Client: A phenylalanine juts from one of this target's helices. What protein is it, and what binder are we starting with?

Consultant: It is an anti-sigma factor antagonist from Succinatimonas, possibly just one domain, paired with a 76-residue minibinder. All structures and binding outcomes here are computed, not measured.

Target: MKITPENFEKYTILTVEGRVDATTAETFYTQTAEFLEKDNKPLLLDFSNLEYISSAGLRSVLKIAKNCQTKHLFFACFALQKPVADVFKFSGFNTIIKIFADKDSAIASLTC

Starting binder: SEESYEEEQARKLMEFFKEIFKLLKEMIKENGLDDDIIFEFFGIKDEEEAFKFAEEDFEAAREKFAELLKFLLNIQ

The phenylalanine is target F90. The binder meets the target through helices 1 and 4, and each trial mutates the baseline, the best binder so far.

Client: What is expected from E to R at position 19 and L to F at 72? E19 hydrogen-bonds to target S55, and L72's backbone to target K66.

Consultant: Probably unchanged binding, so the baseline stays. R19 hardly reaches S55, while F72 keeps the backbone bond and packs against target L62 and K66. Loss and gain may cancel.

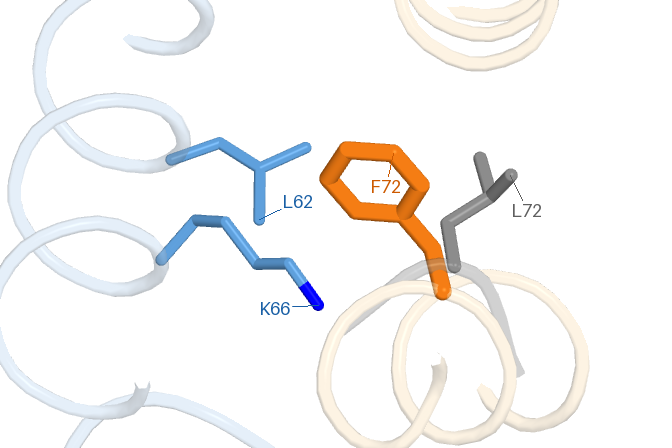
L to F at binder position 72 near target L62 and K66, with the old side chain gray, the new orange and target residues blue. Dashes in these pictures mark polar contacts in a single prediction; the description keeps to bonds found in a majority of the models.

Client: Rate L to E at 23 with L to D at 72. L23 rests against target R59 and F93; L72 has that backbone bond.

Consultant: Harmful, most likely. No reliable binding pose emerges. Both mutations put charge where a greasy side chain sat, which may be costly.

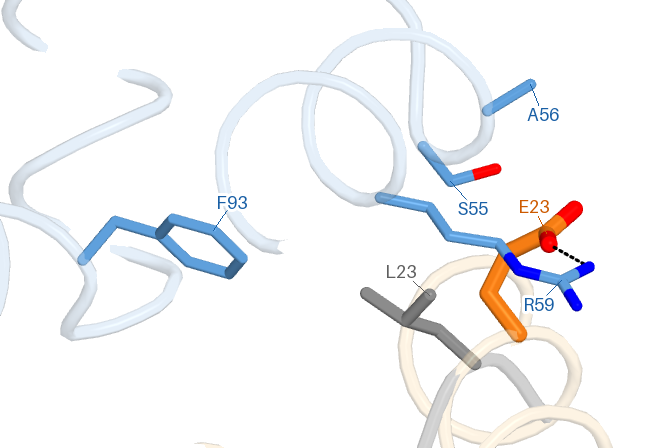
L to E at 23, with target S55, A56, R59 and F93.

Client: E30 forms a salt bridge with target R59, L72 bonds to target K66, and L73 packs against target A65 and K66. E to Y at 30, L to Q at 72 and L to H at 73 would impair recognition. True?

Consultant: True, by prediction, and the pose becomes uncertain. Losing a charge pair and two hydrophobic side chains could explain it, but their effects are inseparable.

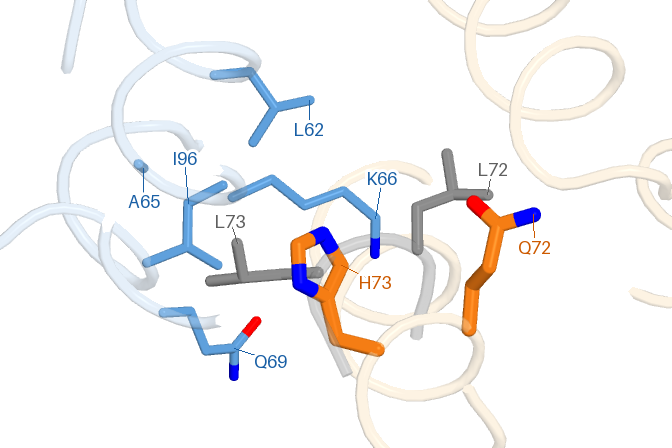
L to H at 73 and L to Q at 72, overlaid on the earlier pose, with target L62, A65, K66, Q69 and I96.

Client: Suppose we introduce F to R at 58 and N to A at 74. F58 touches target F90, and N74 hydrogen-bonds to target Q69. What happens?

Consultant: Predicted binding stays put. Neither replacement keeps a steady contact, so both original interactions look dispensable.

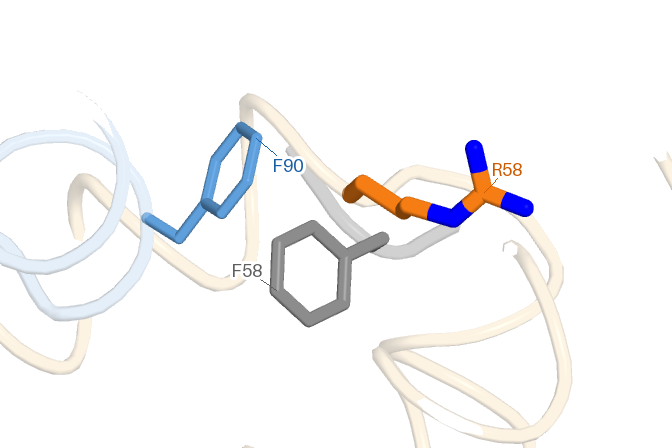
F to R at 58, with target F90.

Client: K70 lies against target I96. Would K to E at 70 be preferred over the baseline?

Consultant: No, neither is predicted to bind better. E70 only grazes I96, suggesting this contact and its charge matter little.

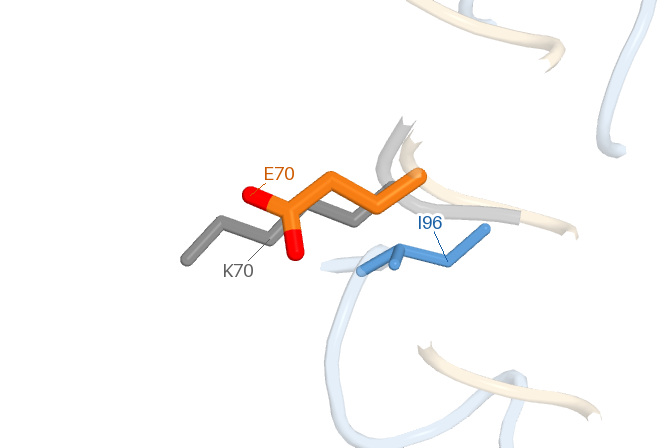
K to E at 70, with target I96.

Client: What should I expect from F to L at 16 and A to V at 66? F16 packs against target V87; A66 skims target G92, T95 and I96.

Consultant: Probably unchanged binding. L16 meets target S55, L58 and S91, and V66 reaches G92 and I96. Binder I20 and F58 lose contacts, perhaps offsetting that. Neither mutation is kept.

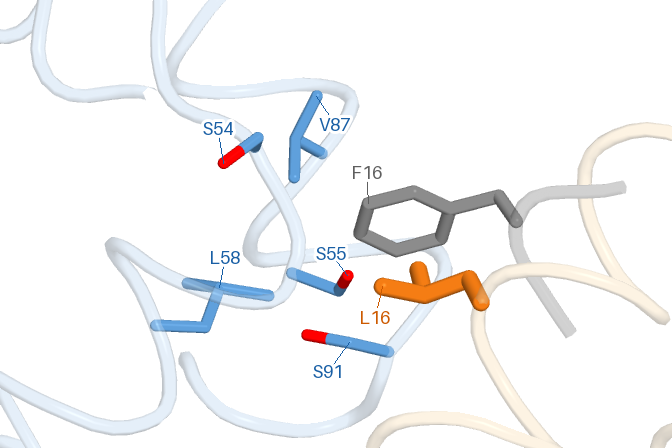
F to L at 16, with target S54, S55, L58, V87 and S91.

Client: Rate L to Y at 13 with L to I at 23. L13 touches target F90, and L23 target R59 and F93.

Consultant: Neutral, most likely, leaving the starting binder as baseline. Y13 still touches F90, and I23 keeps R59 while exchanging F93 for target S55. These look like even trades.

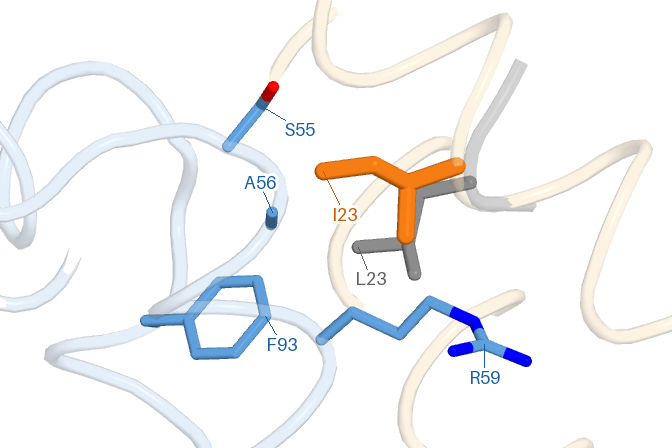
L to I at 23, with target S55, A56, R59 and F93.

Client: Binder R62 leans on target F90, and L72's backbone bonds to target K66. R to Q at 62 with L to Y at 72 would impair recognition. True?

Consultant: Not true; predicted recognition improves, and this becomes the baseline. Q62 hydrogen-bonds to F90's backbone. Y72 keeps its backbone bond and packs against target L62 and K66. Either could help, though similar packing by F72 came with no net gain.

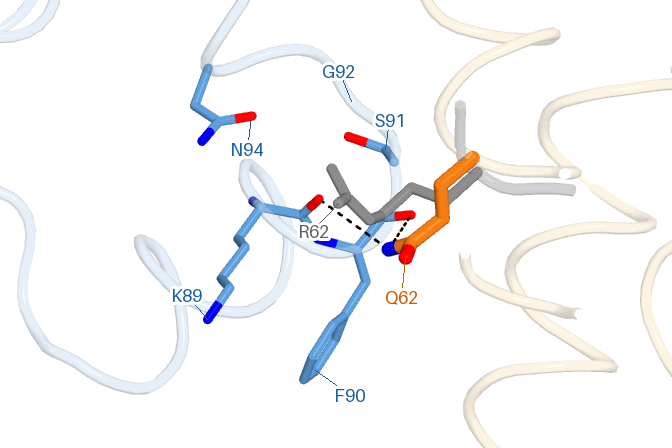
R to Q at 62, with target K89, F90, S91, G92 and N94.

Client: Say we introduce L to I at 69 and I to K at 75. L69 packs against target F93 and I96, and I75's backbone bonds to target K66. What happens?

Consultant: Predicted binding decreases, with no dependable pose. Isoleucine's earlier branching may fit that hydrophobic patch poorly, or the new lysine may repel K66.

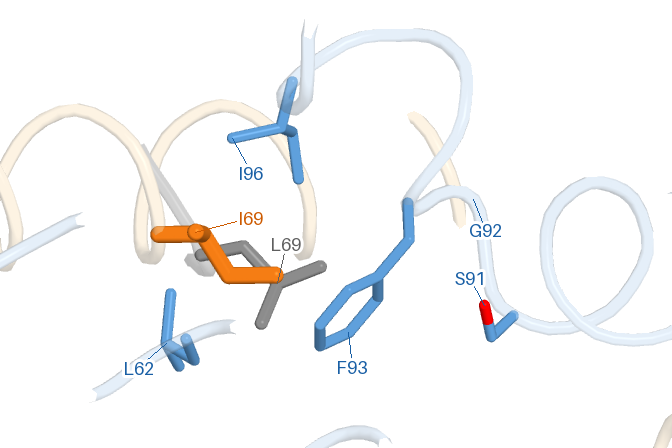
L to I at 69, with target L62, S91, G92, F93 and I96.

Client: E19 bonds to target S55, and E30 pairs with target R59. Would E to Q at 19 with E to P at 30 be preferred?

Consultant: No, the baseline is predicted to bind far better, and the variant's pose is unresolved. Proline removes the salt bridge and probably disrupts helix 1, though Q19 may contribute.

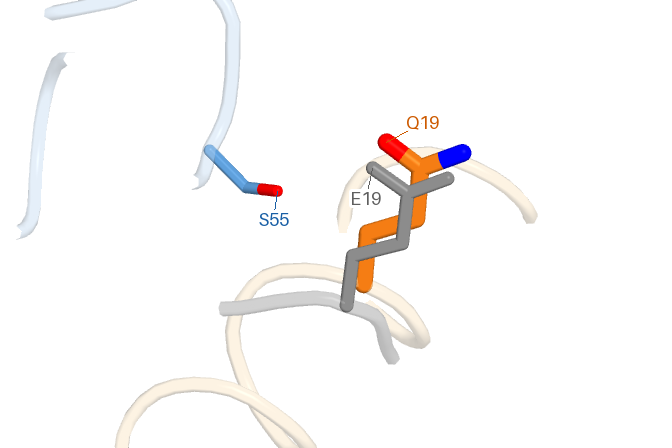
E to Q at 19, with target S55.

Client: What is expected from L to K at 13, where the leucine touches target F90?

Consultant: Probably improved binding, and K13 joins the baseline. It still packs against F90, while Y72 loses its backbone bond. Contacts don't explain the gain; perhaps lysine's carbon chain covers the ring while its charge suits the solvent.

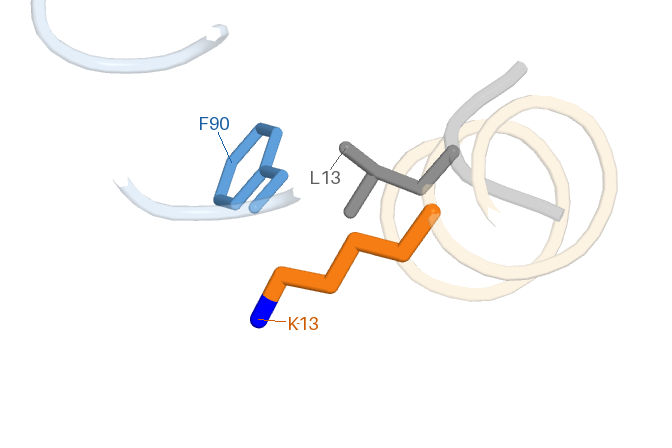
L to K at 13, with target F90.

Client: Rate F to L at 16, L to I at 23 and A to V at 66 together. F16 now touches target L58, V87 and S91, L23 target S55 and R59, and A66 skims target G92, T95 and I96.

Consultant: Strongly beneficial, most likely, and all three carry forward. L16 meets V87, S91 and target F90, I23 keeps the same partners, and V66 settles against G92. Each appeared in a neutral trial earlier, so the gain may depend on their combination or the changed baseline.

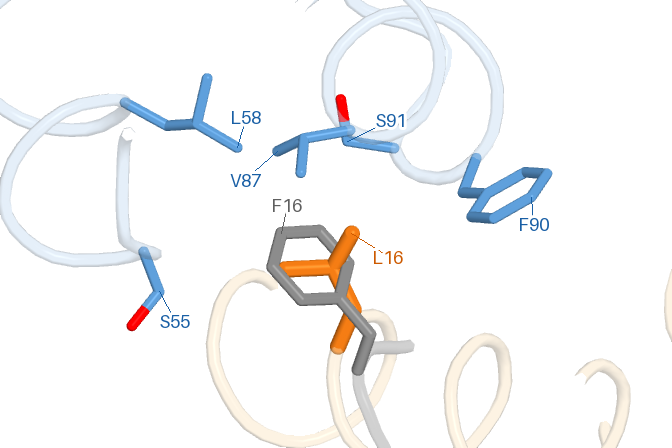
F to L at 16, with target S55, L58, V87, F90 and S91.

Client: I20 packs against target F93, and N31 brushes target K66. I to L at 20 with N to E at 31 would impair recognition. True?

Consultant: Not true; predicted recognition improves, and both enter the baseline. L20 lies against target S55, L58 and S91, and E31 against K66. Closer fit or complementary charge could be responsible, although no new salt bridge appears.

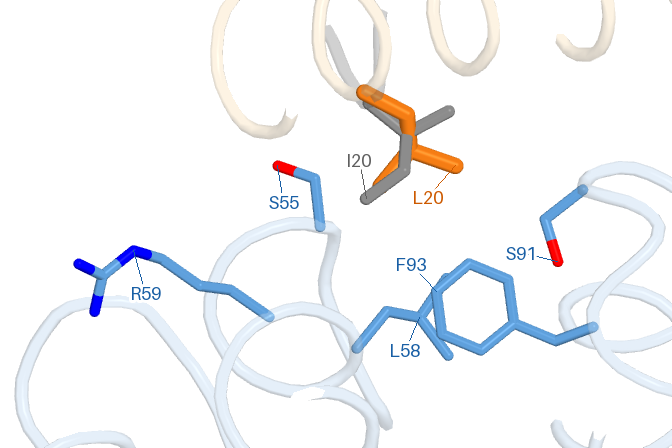
I to L at 20, with target S55, L58, R59, S91 and F93.

Client: Suppose we introduce L to Q at 16, L to F at 73 and I to M at 75. L16 touches target S55, F90 and S91. L73 packs against target L62, A65, K66 and I96, and bonds to target Q69's backbone. I75 has its backbone bond to K66. What happens?

Consultant: Predicted binding decreases sharply. Q16 retains only F90, F73 stops packing against L62 and K66, and M75 keeps the bond. Losing both leucines' snug fit is a plausible cause.

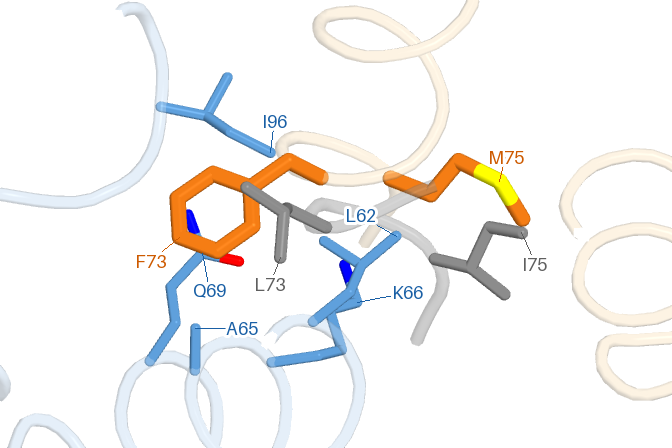
L to F at 73 and I to M at 75, with target L62, A65, K66, Q69 and I96.

Client: Would L to T at 16, L to Y at 20 and L to V at 69 be preferred? L16 touches target S55, F90 and S91; L20 target S55, L58 and S91; and L69 target L62, F93 and I96.

Consultant: No, the baseline is expected to bind far better. T16 keeps only F90, Y20 keeps the same partners, and V69 loses F93. Binder L73 also slips off target L62 and I96. The shorter side chains may leave gaps, or tyrosine may crowd the interface.

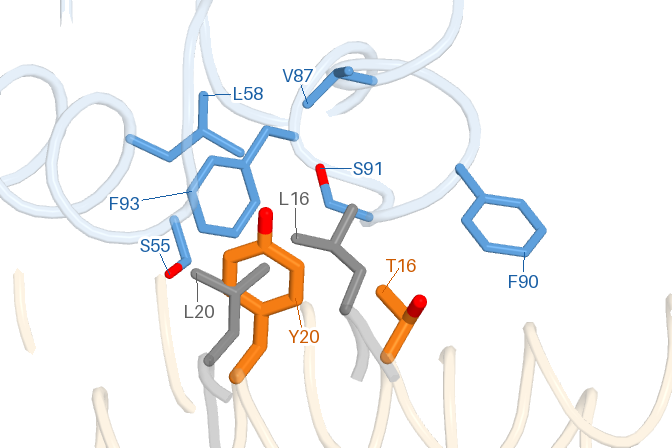
L to Y at 20 and L to T at 16, with target S55, L58, V87, F90, S91 and F93.

Client: What is expected from Q to L at 9, K to R at 13 and L to Y at 73? Q9 and K13 touch target F90, while L73 packs against target L62, A65, K66 and I96.

Consultant: Probably diminished binding. L9 and R13 still touch F90, but Y73 loses L62 and I96. A ring may fit poorly there, though the mutation isn't tested alone.

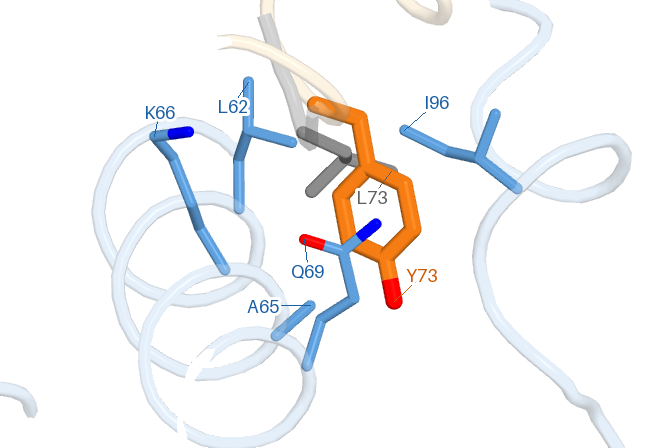
L to Y at 73, with target L62, A65, K66, Q69 and I96.

Client: Which design comes out best overall?

Consultant: The baseline carrying K13, L16, L20, I23, E31, Q62, V66 and Y72. Its modelled interface is confident, and its predicted binding far exceeds the starting binder's.

Best design: SEESYEEEQARKKMELFKELFKILKEMIKEEGLDDDIIFEFFGIKDEEEAFKFAEEDFEAAQEKFVELLKFYLNIQ

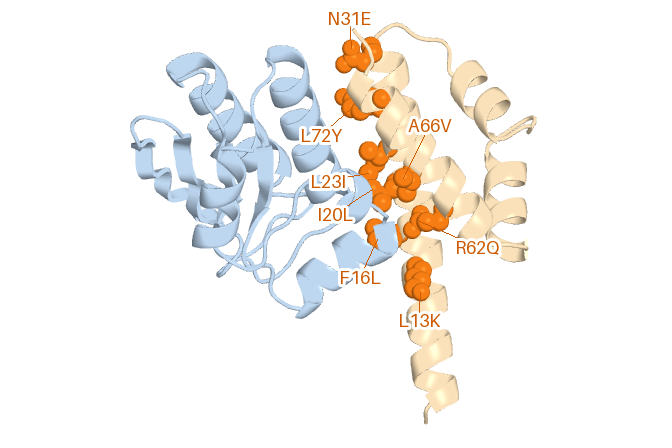
The whole final complex, with the target pale blue, the binder pale orange and side chains that differ from the start as orange spheres.

Client: So what does this target want from a binder?

Consultant: The predictions favor aliphatic packing: binder L16, L20 and I23 along target S55, L58, R59 and S91, and binder L69 and L73 over target L62 and I96. Around target F90, they favor binder K13 and the backbone hydrogen bond from Q62. Binder V66 suits target G92, while E30 complements target R59, and E31 and Y72 sit against target K66. Binder positions 58, 70 and 74 look tolerant.

They disfavor polar side chains at binder position 16, acids at 23 and 72, isoleucine or valine at 69, rings at 73, and replacing E30, especially with proline. Those warnings come from combined mutations, so each individual preference remains an inference.